Designing a nanobody against a Nitrosomonas phosphate-binding protein

The target is the phosphate ABC transporter substrate-binding protein of Nitrosomonas sp., possibly a single domain of it: MLPANVAADIVVVVNAENEIDTLTKRQVIDLYMGRNAYFPDGTRTLRFDQPSDSTVRADFYHHLTQMKLPSINAYWARLIFTGRSSAPVPLSGDQEMLEVIENNKYAIGYLNKGSVNNRVKVVFELNSNEIE

The starting nanobody, numbered sequentially like the target: QVQLQESGGGLVQAGGSLRLSCAASGSSATEVRLGWYRQAPGKQREFVAISFAKRYMQAGSVKGRFTISRDNAKNTVYLQMNSLEPEDTAVYYCNVGTIVSVYWGQGTQVTVSA

Predicted structure:
Amino acid sequence: MLPANVAADIVVVVNAENEIDTLTKRQVIDLYMGRNAYFPDGTRTLRFDQPSDSTVRADFYHHLTQMKLPSINAYWARLIFTGRSSAPVPLSGDQEMLEVIENNKYAIGYLNKGSVNNRVKVVFELNSNEIE
Amino acid sequence: QVQLQESGGGLVQAGGSLRLSCAASGSSATEVRLGWYRQAPGKQREFVAISFAKRYMQAGSVKGRFTISRDNAKNTVYLQMNSLEPEDTAVYYCNVGTIVSVYWGQGTQVTVSA
């Protein structure tokens, strides 16, 4: 039996009123690693993260960067300490992610695909099958 | 490690105001968020207001009635609650998010009578 594409896939979402409809994997990486602060249309992003110790956060960064959370945490600690960038803001889970995203036009976040509602817009999808 | 102590809860009549305080100790250089959450009886915990990077956000349910602020000299976070309604009755929790962990206070009861 082939492993199914499980409902635990992760999606990147923006506010439903955001003009951006899609982002590439590279664009998502550049935003979430602090290499770029802007959506493609030049508007400034407000980045949100899942709980620091959650499996959603671990899977998100691993699929995007091949890095484990200790390395991600160290990376951001260094950038914050030297004043070079600000880390994505950790929230308490999928439900808070949805509320924050729907209430701020420039917000970007990620959550389990099964949690998505019509008040946010999916701009990129990570498949759990890409965890190599 | 961060330890949090909330104060300022109590009983207040509808339309009244209350100011919650959260004293933080043991703060970390990797703090990225300070916030207030609440849990009413029989409901899930929900965010009320969060502060990060010189910005703030509020839950839609508090509609600009609540204001979060911080006094860095006292390492204290405040929630100013105005125009209180009975549906604001809940246990209010202070929360600090760091890159590696999230810390919660013990909670303070706010009760708004009709």

All structures and binding outcomes here are computer predictions, not measurements.

Q: What does Y56->D + V102->R do to the starting nanobody?

A: It is predicted to diminish binding. Y56 in CDR2 has no stable contact beforehand, and V102 in CDR3 only grazes target S52. The variant cannot be placed reliably, so contacts do not explain the loss. The starting design remains the current lead.

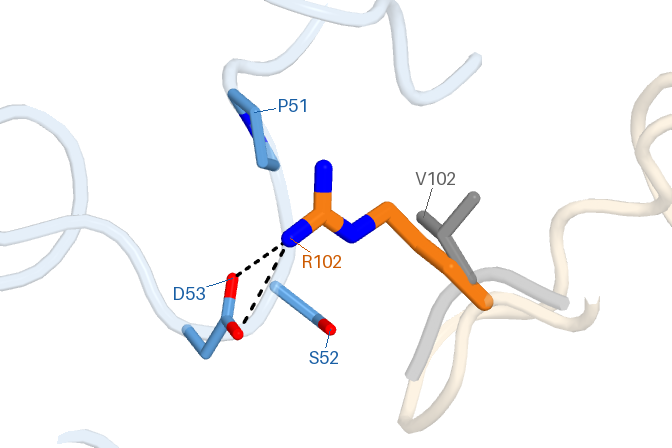
V102->R near target P51, S52 and D53, with the old side chain gray, the new one orange and target residues blue. Dashes in these pictures mark polar contacts in a single prediction; the text follows the consensus of the predictions, so the two can differ.

Q: How does I50->W + F52->Y + A59->S, all in CDR2, fare?

A: It ranks lower and is dropped. The bulky W50 reaches target F48, V89, L91 and V100, but Y52 keeps only target V89, losing phenylalanine's contacts with L46 and F48. S59 has no lasting partner, and binder R55 ends up near the like-charged target R44. Tryptophan may be crowding its neighbor off this hydrophobic patch.

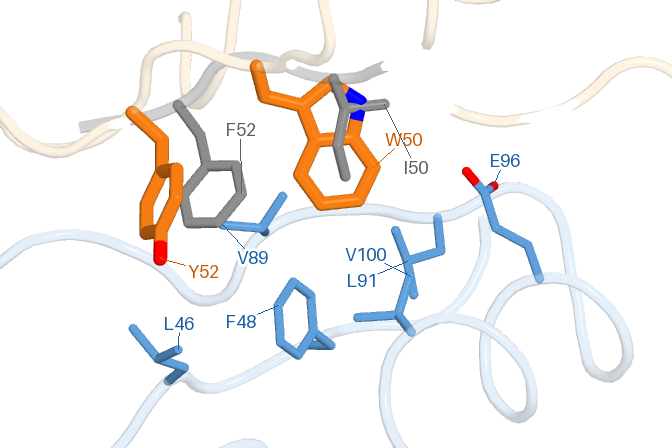
I50->W + F52->Y with target F48, V89, L91 and V100.

Q: What about A53->E + M57->I + V102->R?

A: Predicted binding is improved, and this becomes the current lead. In CDR2, E53 hydrogen-bonds to target S86 where alanine had no partner, while I57 keeps methionine's contacts with target F48, V100 and N104. R102 lies against target P51 and forms a salt bridge with D53. The binder's G60 backbone also bonds to target E99. The new polar pairs plausibly help, though the credit is shared. Since R102 was in the first round too, Y56->D now looks the likelier problem there.

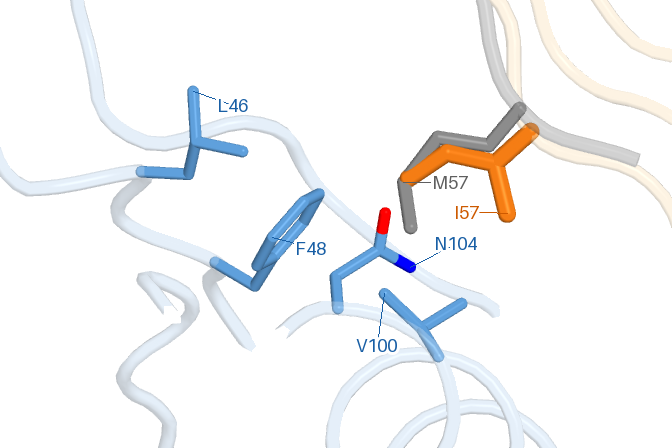
M57->I beside target F48, V100 and N104.

Q: How does I50->V + G97->V compare with the current lead?

A: It ranks far worse, with no dependable model of the complex. In the lead, I50 lightly contacts target L91 and E96, and G97 in CDR3 skims target P90. A branched valine may not fit where glycine sat, but the shortening at position 50 could also matter.

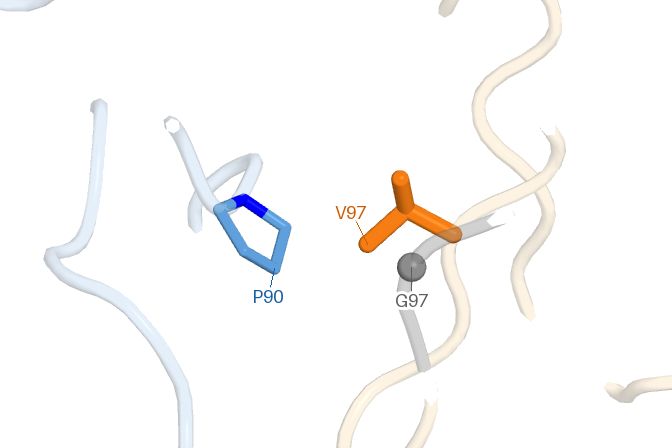
G97->V next to target P90.

Q: What happens with F52->Y + T98->F?

A: Predicted binding is sharply reduced. The lead's F52 rests on target F48 and V89, while T98 in CDR3 just brushes target S52 and P90. The variant has no trustworthy placement, leaving it open whether the added hydroxyl or the added ring is responsible.

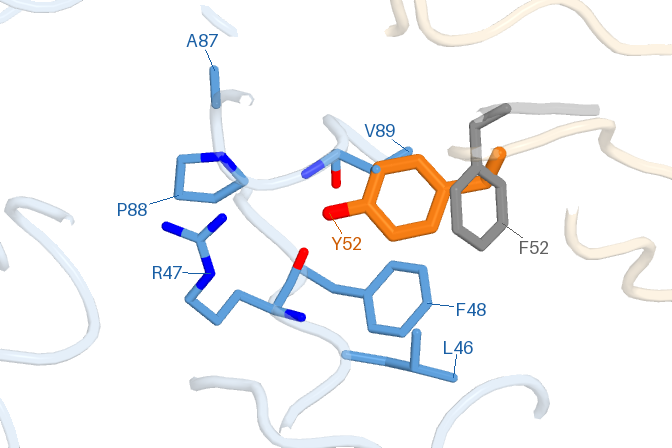
F52->Y near target L46, F48 and V89, with the variant laid onto the earlier design's pose.

Q: And I99->N + S101->N, both in CDR3?

A: The pair ranks much lower, and its binding position is uncertain. The lead's I99 nestles among target N73, W76, I80 and A87, and its S101 backbone bonds to target S52. A polar asparagine is probably a poor substitute in the largely hydrophobic site around binder position 99.

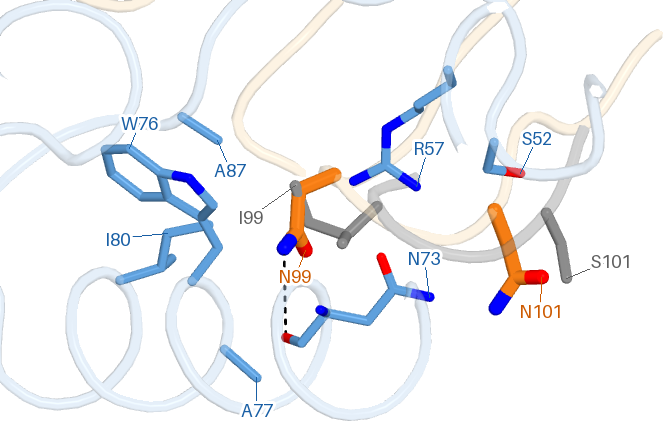
I99->N + S101->N with target S52, N73, W76, I80 and A87.

Q: What comes of G97->S + I99->F?

A: This is predicted to boost binding, and both mutations are carried forward. F99 keeps isoleucine's partners, adds target A77 and makes a backbone hydrogen bond to target R57. S97 sits against target P90 more fully than glycine did. Binder V32 loses P90, but binder R33 in CDR1 gains a salt bridge to target E96. The aromatic ring likely fills the helical site around target W76 better, though serine may contribute too.

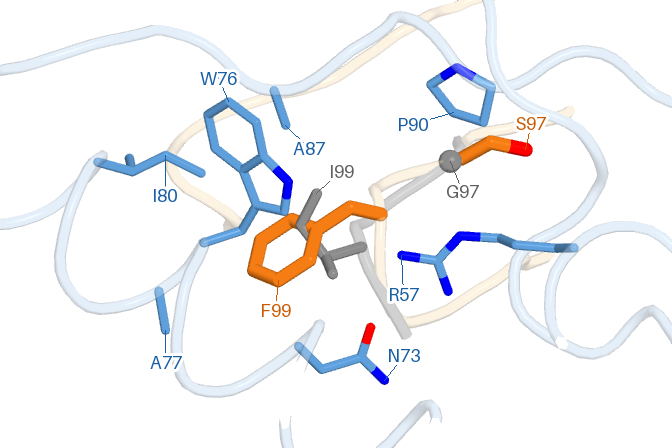
G97->S + I99->F with target R57, N73, W76, A77, I80 and P90.

Q: Where does T30->A + S97->T + T98->L rank?

A: Far lower than the current lead, and no clear binding arrangement emerges. Beforehand, T30 in CDR1 is at the edge of target I80, S97 lies against target P90, and T98 grazes target S52 and P90. Threonine branches like the valine tried at position 97, which suggests limited room there without proving it.

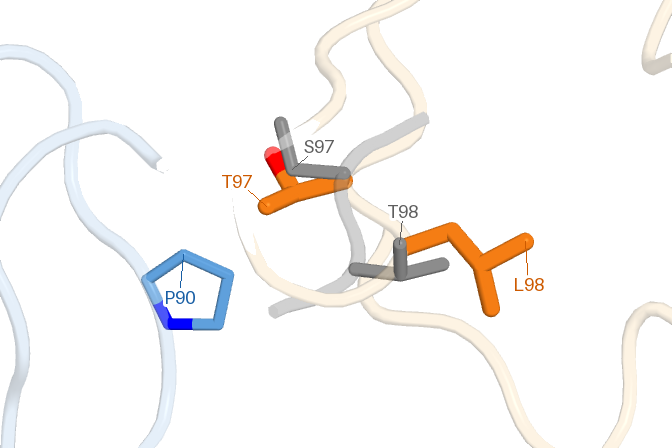
S97->T + T98->L near target P90, with the variant laid onto the earlier design's pose.

Q: What is the effect of F52->Y + V100->L?

A: The variant ranks worse, despite new contacts. Y52 keeps target F48 and V89, adds L46 and hydrogen-bonds to the backbone of target R47. L100 in CDR3 stays on target N73 and bonds through its backbone to target S52. Binder E53 also pairs with target R44. However, binder R33 and S97 lose their close fit against target P90, and the salt bridge from R33 to target E96 disappears. Those central losses may outweigh the gains.

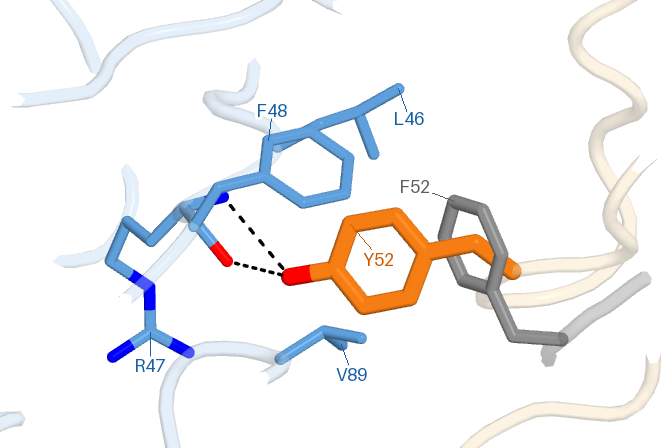
F52->Y with target L46, R47, F48 and V89, the old binder laid onto the new pose.

Q: How about T98->N + F99->M?

A: Predicted binding is greatly reduced. N98 is as marginal a contact as threonine was. M99 still reaches target N73, W76 and A87, but gives up A77, I80 and the backbone bond to R57. Binder V32 picks up target V89 and P90, apparently too little to compensate. A flexible methionine seems to fill this site less well than a ring.

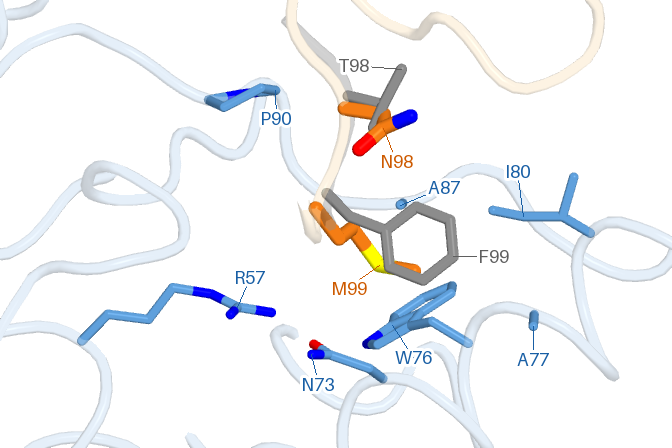
T98->N + F99->M with target R57, N73, W76, A77, I80 and P90.

Q: What does I50->V + F52->I bring?

A: It ranks much worse and yields no reliable complex. In the lead, I50 lies at the fringe of target L91, E96 and V100, and F52 covers target F48 and V89. Both replacements are hydrophobic but smaller, so size and shape probably matter here as well.

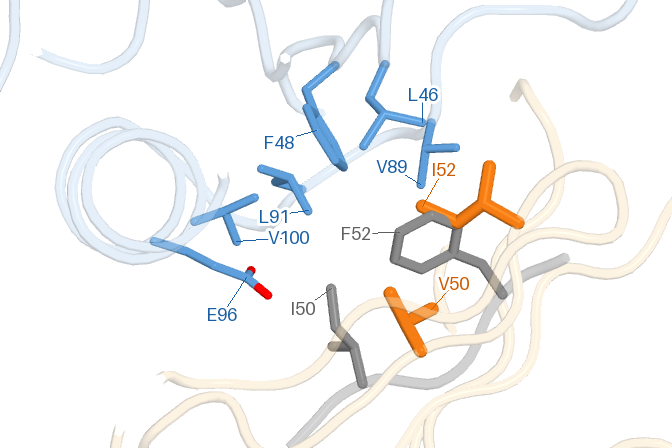
I50->V + F52->I with target F48, V89, L91 and V100.

Q: What follows from F52->Q + S97->Y?

A: The pair is predicted to diminish binding steeply. Glutamine replaces the ring facing target F48 and V89 with a polar group, and tyrosine puts a large ring where serine meets target P90. Either could be disruptive, and the model is too uncertain to say which.

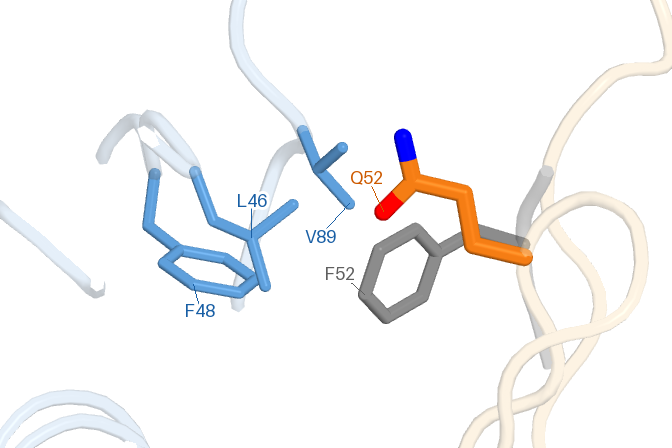
F52->Q near target L46, F48 and V89, with the variant laid onto the earlier design's pose.

Q: How does CDR2 respond to F52->S + R55->Y?

A: The design ranks far lower, without a settled position on the target. In the lead, R55 leans on target L46, beside F52 on target F48 and V89. Serine probably leaves that hydrophobic surface uncovered, and tyrosine at position 55 does not rescue the design.

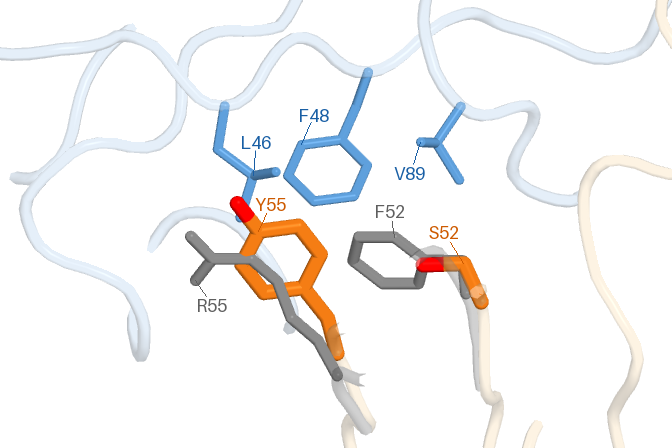
F52->S + R55->Y near target L46, F48 and V89, with the variant laid onto the earlier design's pose.

Q: What does S28->I + V100->L do?

A: It ranks higher and takes over as the current lead. Position 28 in CDR1 has no lasting target contact before or after, and L100 meets target N73 just as valine did, so the contacts do not explain the gain. Leucine's presence here does suggest that F52->Y was the liability when the two were paired.

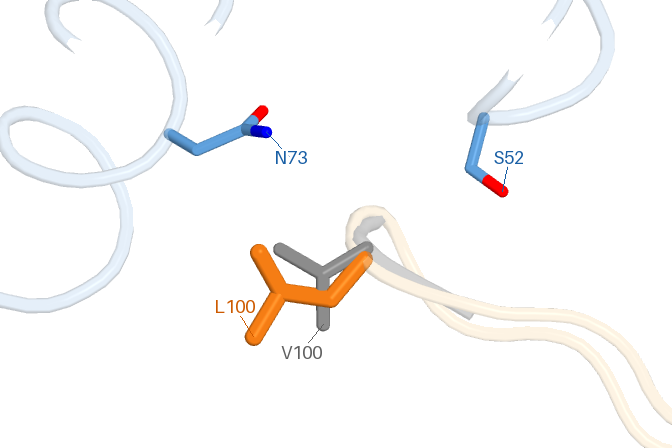
V100->L beside target S52 and N73.

Q: What is predicted for R33->Y + R102->K?

A: Binding is predicted to be strongly reduced, and the nanobody shifts on the target. Y33 keeps target V89 but loses arginine's contact and hydrogen bond with P90 and its salt bridge to E96. K102 leaves target P51 and D53 and merely skims P90. Binder F52 slips off target F48, and binder E46 approaches the like-charged target E99. The arginines probably anchor the orientation, and lysine's charge does not preserve the salt bridge in this variant.

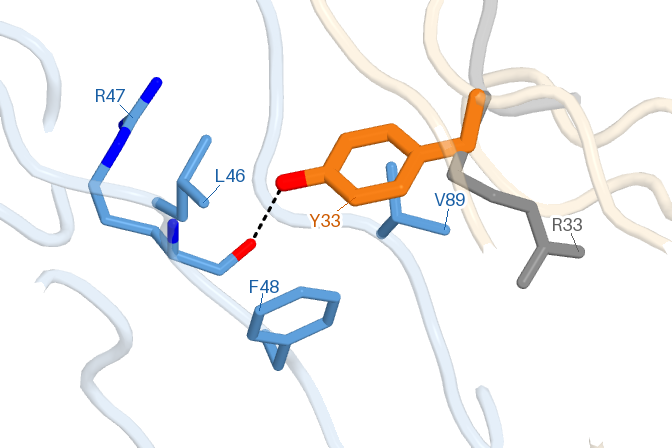
R33->Y with target L46, F48 and V89, the old binder laid onto the new pose.

Q: How does E31->I + I57->V rank?

A: Much worse than the current lead. I31 in CDR1 loses glutamate's faint contacts with target I80 and S86. V57 keeps target V100 but no longer reaches F48 or N104. Binder R33 and S97 also loosen from target P90, and binder Y37 from target S92. Valine may simply be too short, since methionine and isoleucine both span this patch.

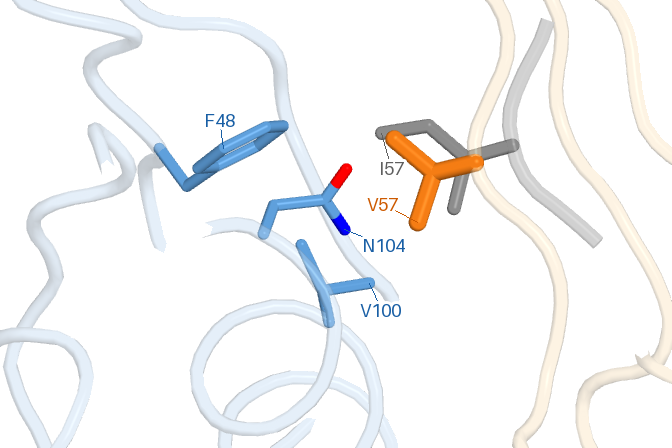
I57->V beside target F48, V100 and N104.

The best design overall ranks far better than the start and has a confidently predicted interface. It carries S28->I + A53->E + M57->I + G97->S + I99->F + V100->L + V102->R: QVQLQESGGGLVQAGGSLRLSCAASGSIATEVRLGWYRQAPGKQREFVAISFEKRYIQAGSVKGRFTISRDNAKNTVYLQMNSLEPEDTAVYYCNVSTFLSRYWGQGTQVTVSA

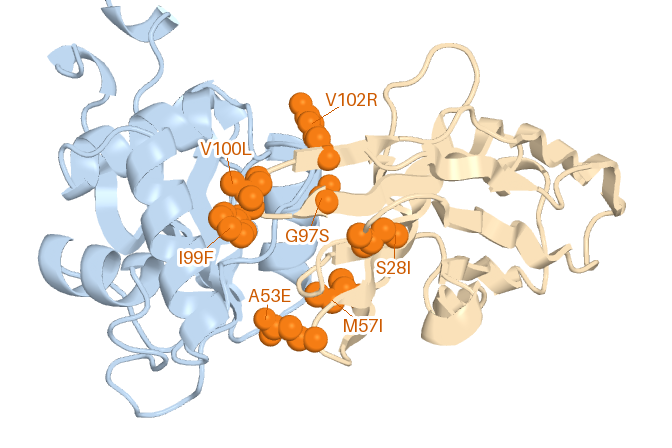
The final complex, with the target pale blue, the binder pale orange and side chains that differ from the start as orange spheres.

For this target, the predictions favor covering two largely hydrophobic areas. The helical site at target N73, W76, A77 and I80 takes phenylalanine at binder position 99. The surface around target F48, V89 and V100 takes phenylalanine at binder position 52 and a side chain with isoleucine's reach at 57, supported by framework F47.

Around these areas, the predictions favor arginines at binder positions 33 and 102, paired with target E96 and D53. Hydrogen bonds run from binder Y37 to target E96 and from binder E53 to target S86, and a small serine at binder position 97 fits against target P90.

Designs rank lower when they replace binder F52, put branched or bulky residues at 97, use asparagine or methionine at 99, shorten 57 or give up the two arginines. Every round that changes binder I50 or T98 also ranks lower. Because mutations always come in groups, these cautions are inferences about individual positions.